# Side-chain substitutions in a minibinder against ribosomal protein L23

A methionine projects from a helix of the chloroplast 50S ribosomal protein L23, between a lysine and a tyrosine. Near it lies a strand whose backbone can pair with a strand of the 85-residue minibinder examined here. All structures and binding outcomes below are computed, and none has been measured.

Target sequence: MKKIEDSNTLVFIVDLRAGKKKIKDAVKKMYDIQTKKVNTLIRPDGTKKAYVRLTPDYDALDVANKIGII

Starting binder sequence: GEKVYQTRAKDKNGNLYNVRVVYDPEEGTAYAIGMSLEHPGTITLVMEDDVSEDKELKVPVYIEKDGVISKRELTFRLKDGKLLQ

Co-folded model of the target and the binder:
């Protein structure tokens, strides 16, 4: 996960109905972490990826390890 | 308050996932994260509304294999602090 190491960012596949505010709220509720910025990208196949940048108080690699995504 | 559930689940084809759900009974909403055990590295985040313990909770999950994303569906019920299939 190069993007995690370079920019303190977690990457999720999210529901198309998920806006940036809902994604930010969900990540906070799921893992009790603060997000600095959420960007989304819709892939050609119609799926949505969310790039969730954490505040400097959190290390994305540490968080990913805690939730088992690496 | 919000209620947190976590379980190991199967889809209809027998594929395995770890699933975590945060349910808000006052708003009737839930957030779910699913991670495929067969295709690790793919994390699905979904948001559901109209959620209650009286109803099935259908959670779409996605897996990515060889650049291709496939959709699966998990079905649960929320009961007594458990996420049941």
């Amino acid at each position: 996960m190069k993007k995690i190491e370079d920019s303190n960012t977690l990457v999720f596949i999210v529901d198309l109905r998920a806006g940036k505010k809902k994604i930010k709220d969900a990540v906070k509720k799921m893992y009790d972490i603060q997000t600095k910025k959420v960007n989304t990208l819709i892939r050609p196949d119609g799926t949505k990826k969310a790039y969730v940048r954490l505040t400097p108080d959190y290390d994305a690699l540490d968080v990913a390890n805690k939730i088992g995504i690496i | 308050g919000e209620k947190v559930y976590q379980t190991r689940a199967k889809d209809k084809n027998g594929n395995l996932y770890n699933v975590r759900v945060v349910y808000d009974p006052e708003e009737g909403t839930a957030y779910a994260i699913g991670m495929s055990l067969e295709h690790p590295g793919t994390i699905t985040l979904v948001m559901e509304d109209d959620v209650s313990e009286d109803k099935e909770l259908k959670v779409p999950v996605y897996i990515e294999k060889d650049g291709v994303i496939s959709k699966r569906e998990l079905t649960f019920r929320l009961k007594d602090g458990k996420l049941l299939q």

In the starting model, I43 and L45 on the binder's fourth strand form backbone hydrogen bonds with target I13 and D15, while its second and third strands cover that methionine, M30. Each mutant is made from, and compared with, the best design so far, called the incumbent.

1. E2A, in a loop at the binder's amino terminus, leaves predicted affinity about the same. The glutamate forms a salt bridge with target K29, whereas alanine makes no steady contact, and binder R20 gains a contact with target Y31. The salt bridge appears dispensable, and the starting design remains the incumbent.

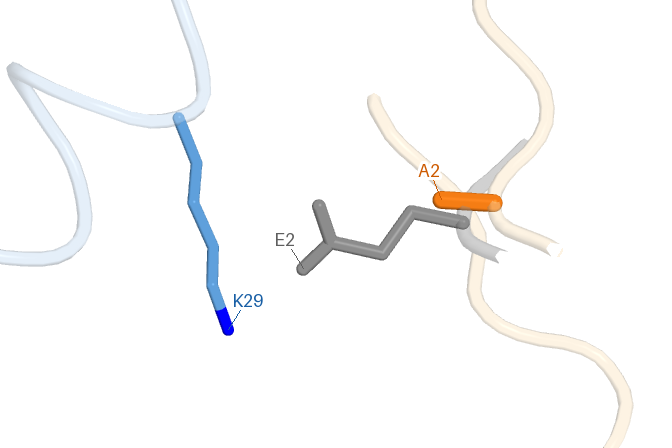
E2A beside target K29, with the old side chain in gray, the new one in orange and the target in blue. Dashes in these pictures mark polar contacts in a single prediction; only those that persist from model to model count as bonds in the text.

2. With D49Y, on the fourth strand, computed binding holds level. Aspartate only grazes target R17, and tyrosine only grazes R17 and K22, so the ring seems to find little to rest on. Contacts elsewhere are both gained and lost, and the substitution is not kept.

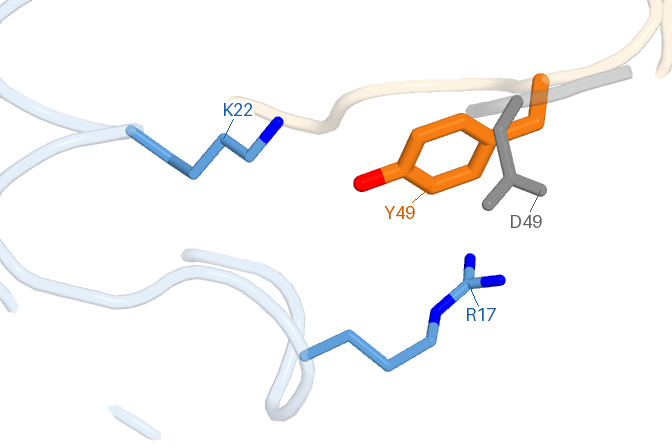
D49Y with target R17 and K22.

3. The double mutant I33Y and L45M is predicted to bind more weakly. In the incumbent, I33 on the third strand lies against target M30 and Y31, and the L45 side chain meets target F12, V14 and A26. The mutant cannot be placed reliably on the target. Either substitution may disturb a close nonpolar fit, and both are dropped.

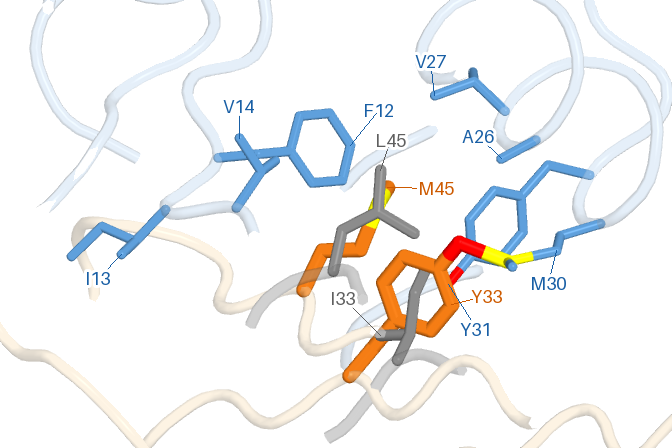
I33Y and L45M among target F12, I13, V14, A26, V27, M30 and Y31.

4. V46M makes no appreciable difference to the modelled interface. Although it lies on the pairing strand, the valine merely brushes target D15, and the longer methionine finds no lasting partner. The incumbent stands.

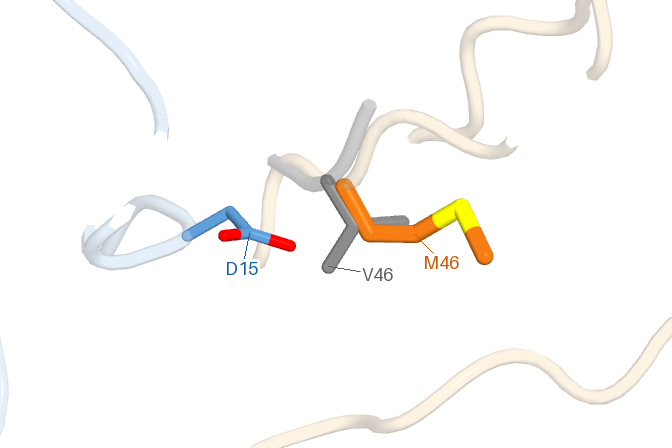
V46M near target D15.

5. Predicted affinity falls with L45H, and leucine is retained. The mutant has no dependable bound structure, so its contacts are unknown. A flat, polar imidazole is probably a poor replacement for leucine against the nonpolar side chains of target F12, V14 and A26.

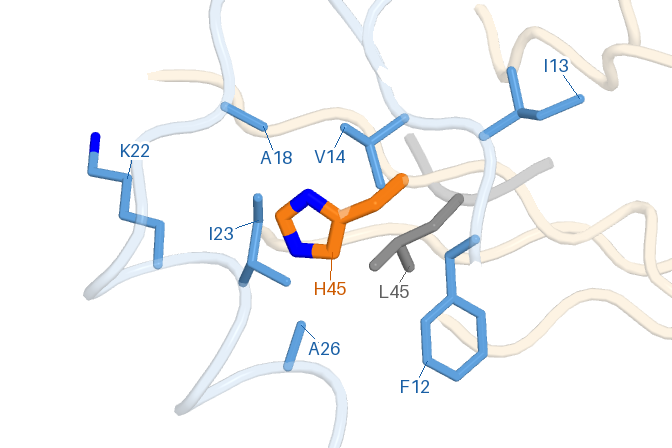
L45H with target F12, I13, V14, A18, K22, I23 and A26.

6. I69Y, on the binder's sixth strand, leaves computed binding essentially unchanged. Isoleucine rests on target I13, R43 and T47. Tyrosine keeps the first two and exchanges T47 for K49, to which it also hydrogen-bonds, while binder T42 loses target I13. These changes may offset one another, and isoleucine stays.

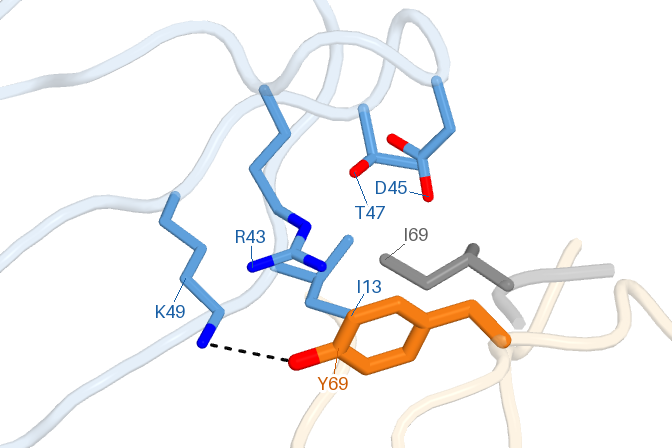
Binder I69Y with target I13, R43, D45, T47 and K49.

7. The V22I mutant is predicted to bind about as tightly as the incumbent. Valine, on the second strand, touches target M30 alone, and isoleucine also reaches K29. Binder M35 picks up target I67 as well, but the added contacts bring no clear benefit and the mutant is set aside.

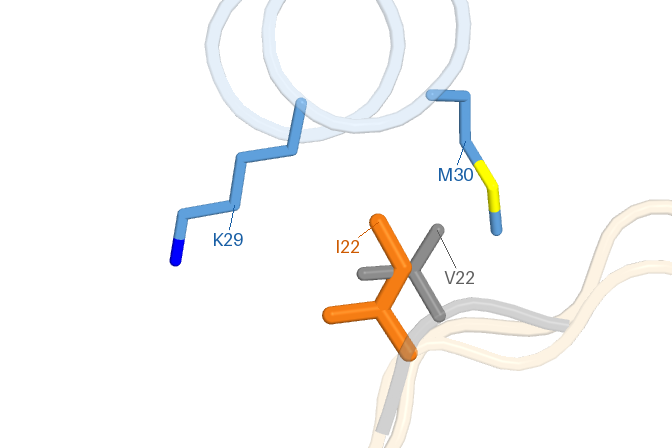
V22I beside target K29 and M30.

8. With V22L, predicted affinity rises, and this mutant becomes the incumbent. Leucine spans target K29 and M30. Elsewhere, binder R20, L45 and M47 gain target Y31, I23 and R17 respectively, while binder Y31 loses target K29, and binder M35 and I43 lose target I69. Isoleucine reaches the same two helix residues, so those contacts alone do not explain the gain. Leucine branches farther from the backbone and may fit the helix more comfortably.

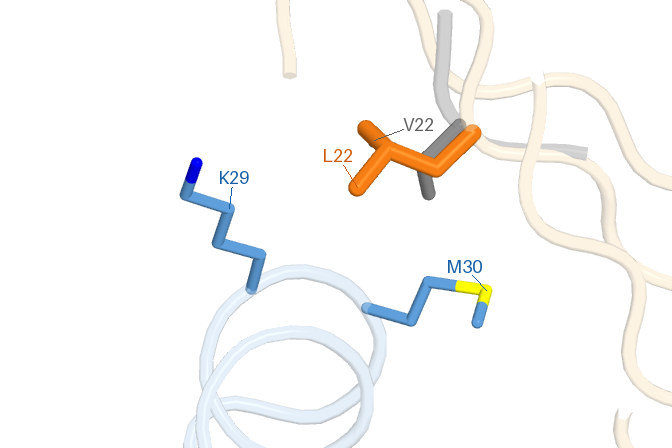
V22L beside target K29 and M30.

9. R20F together with L45K sends computed binding sharply down, and neither is kept. In the incumbent, R20 on the second strand lies across target M30 and Y31 and hydrogen-bonds to the M30 backbone, while L45 contacts target V14, I23 and A26. The mutant's placement is uncertain. Phenylalanine cannot supply arginine's side-chain hydrogen bond, and lysine would bring charge into a nonpolar patch, so either could be responsible.

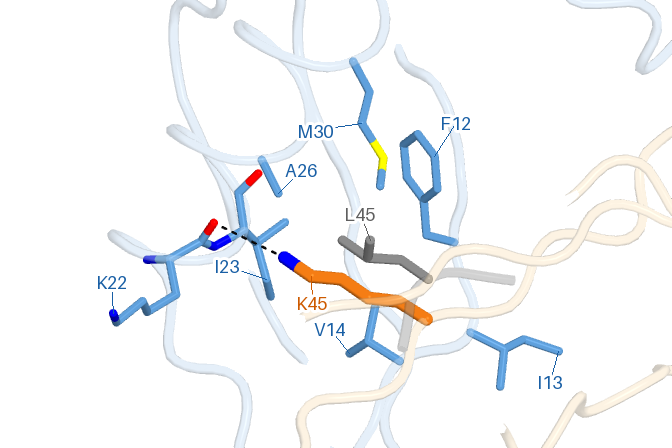
L45K with target F12, I13, V14, K22, I23, A26 and M30.

10. I43H has little effect on predicted affinity. Histidine, like isoleucine, contacts target F12 and I67 and preserves the backbone pairing with I13. Binder L45 regains target F12, and binder M35 loses target G68. Position 43 thus seems more tolerant of histidine than position 45, but the incumbent is unchanged.

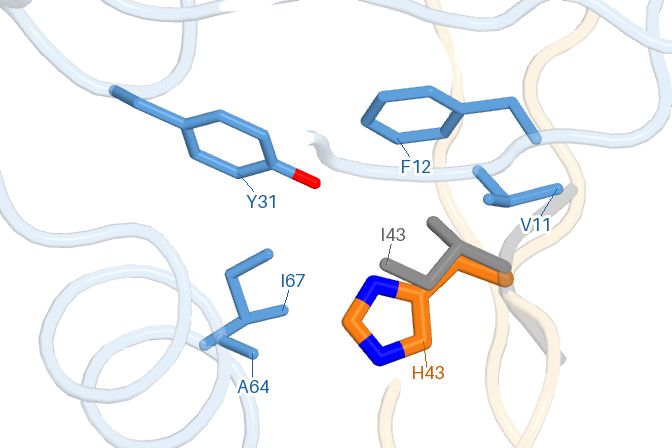
I43H among target V11, F12, Y31, A64 and I67.

11. The modelled interface deteriorates when R20Y is combined with L22D. The incumbent's arginine and leucine together cover target K29, M30 and Y31, whereas the mutant yields no trustworthy complex. Aspartate is plausibly too short and polar to cover M30, even with a lysine nearby, but its effect cannot be separated from the tyrosine's. Both are discarded.

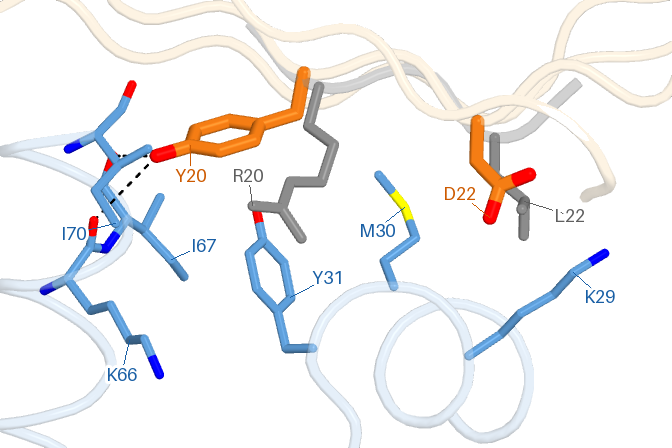
R20Y and L22D with target K29, M30, Y31, K66, I67 and I70.

12. Computed binding goes up with V4I and G41K, and both are carried forward. Neither original residue has a steady target contact. Isoleucine on the first strand now just reaches target K29, lysine in the loop before the fourth strand rests against target M1, and binder N18 gains a hydrogen bond to the backbone of target I67. The lysine contact is more conspicuous than the isoleucine's, but the gain can be assigned only to the pair.

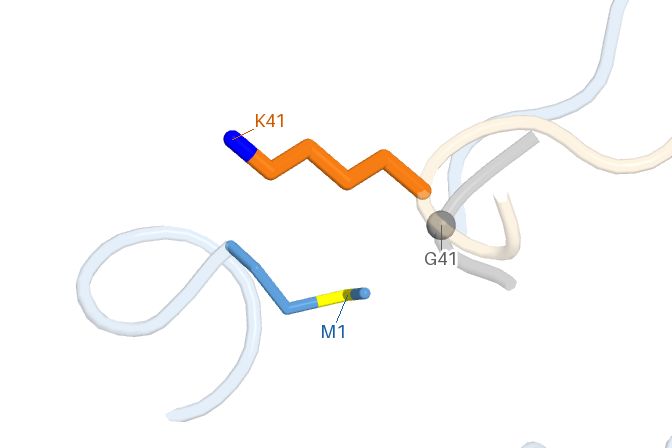
G41K beside target M1.

13. Y31T, on the binder's third strand, is predicted to bind much more tightly and becomes the incumbent. Tyrosine contacts only target A26, whereas threonine touches K22 and M30 and hydrogen-bonds to K22. Binder I33, M35 and I69 gain target F12, A64 and T47 respectively, although some contacts with target I67 and G68 disappear. A reasonable inference is that the smaller side chain lets the sheet settle better against the helix.

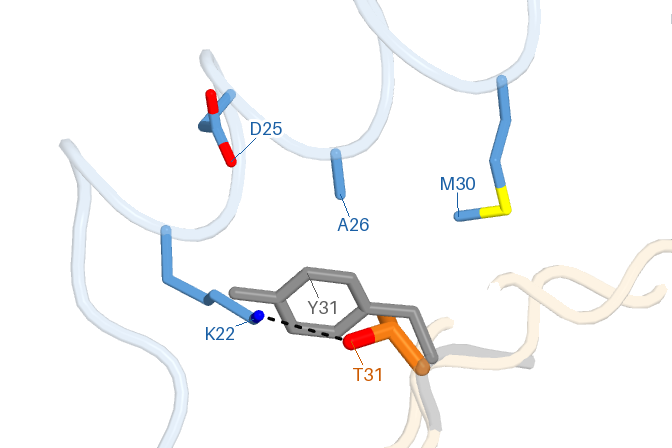
Binder Y31T with target K22, D25, A26 and M30.

14. Predicted affinity falls steeply with N18F, on the second strand. In the incumbent, asparagine hydrogen-bonds to the backbone of target G68 and lies against G68 and I70. Phenylalanine cannot make that bond and only skims target I67 and G68. Binder T31 also loses target K22 and M30, suggesting that the disturbance spreads across the sheet. Asparagine is retained.

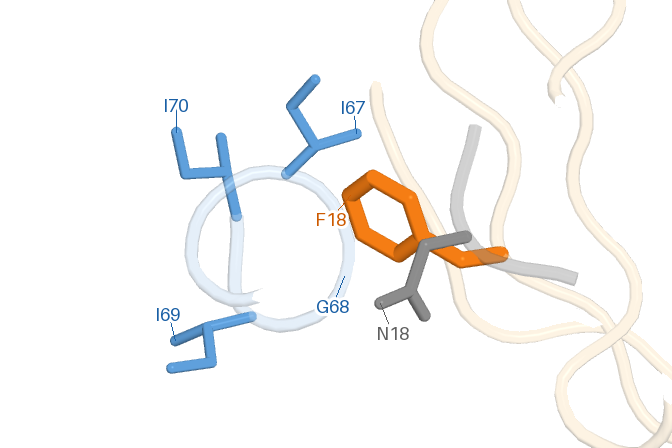
N18F near target I67, G68, I69 and I70.

15. M47D, on the fourth strand, is predicted to bind far more weakly and is rejected. Methionine lies along target R17, A18 and K22, with backbone hydrogen bonds to D15 and R17. No reliable arrangement emerges for the mutant. Despite the two basic neighbours, this spot probably suits a long nonpolar side chain, and aspartate may also be repelled by target D15.

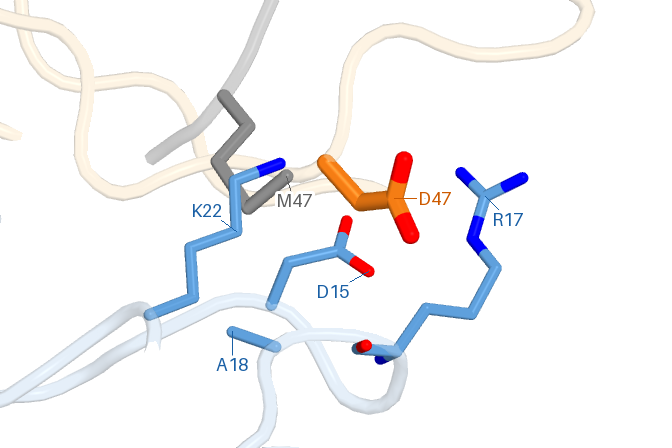
M47D with target D15, R17, A18 and K22.

16. With I33L and M35I, both on the third strand, the modelled interface deteriorates greatly. Leucine keeps target M30 and Y31 but loses F12, and position 35 exchanges target A64 and I67 for target I69. Binder T31 also parts from target K22, and binder N18 no longer rests on target G68. Both substitutions preserve nonpolar character, so shape seems to matter at one or both positions. The incumbent stays.

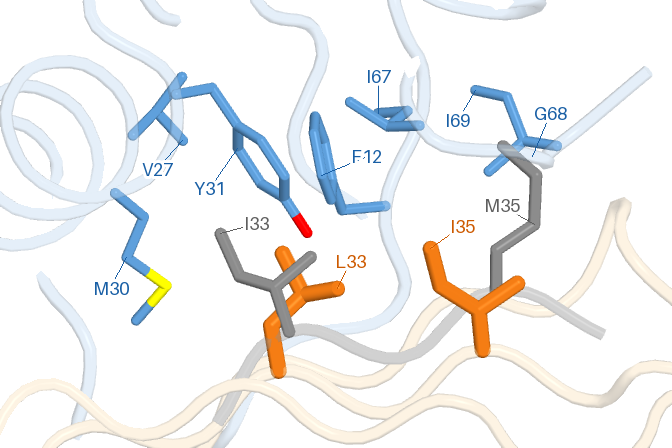
I33L and M35I among target F12, V27, M30, Y31, I67, G68 and I69.

17. L37F and E64D together bring computed binding down by a wide margin, and neither is adopted. The loop leucine lightly touches target G68, while phenylalanine has no steady contact. On the fifth strand, aspartate keeps glutamate's salt bridge with target K49. These local changes do not explain so large a loss, although binder T31 no longer nestles against target K22 and M30, which hints at a wider shift.

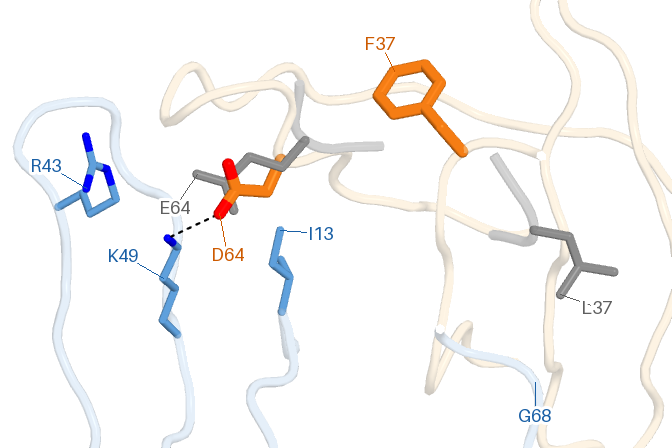
L37F and E64D with target I13, R43, K49 and G68.

The best design of the series carries V4I, V22L, Y31T and G41K. Its interface is modelled with confidence, and it is predicted to bind far more tightly than the starting design.

Final binder sequence: GEKIYQTRAKDKNGNLYNVRVLYDPEEGTATAIGMSLEHPKTITLVMEDDVSEDKELKVPVYIEKDGVISKRELTFRLKDGKLLQ

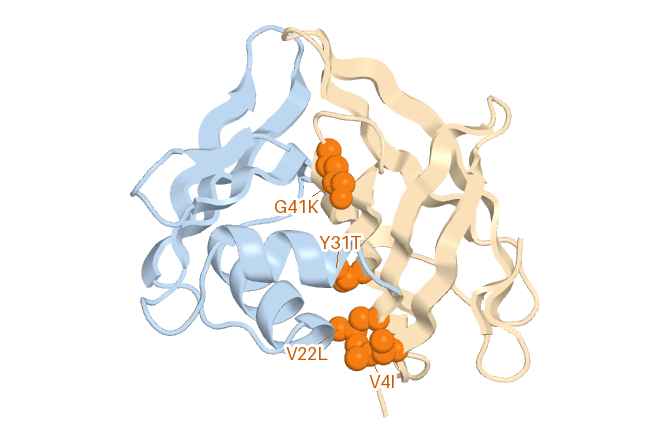
The final complex, with the target in pale blue, the binder in pale orange and side chains that differ from the start as orange spheres.

Against this target, the predictions favor a binder strand that pairs with the backbone of target I13 and D15, with leucine at binder position 45 against target F12, V14 and I23, and methionine at 47 along target R17, A18 and K22. Over the target's M30 helix, they favor leucine at binder position 22 and a small, hydrogen-bonding threonine at 31. Binder position 18 does better with asparagine, which can bond to the backbone of target G68, than with phenylalanine. Binder R20, I33, M35, K41 and E64 complete much of the interface, but they change only in double mutants, so their individual requirements are less certain.

The predictions disfavor histidine at binder position 45, aspartate at 47 and, more tentatively, charge at 22 or 45. Even conservative exchanges are costly when made together at 33 and 35. The substitutions tried at binder positions 2, 43, 46, 49 and 69 are tolerated, but offer no clear gain in predicted affinity.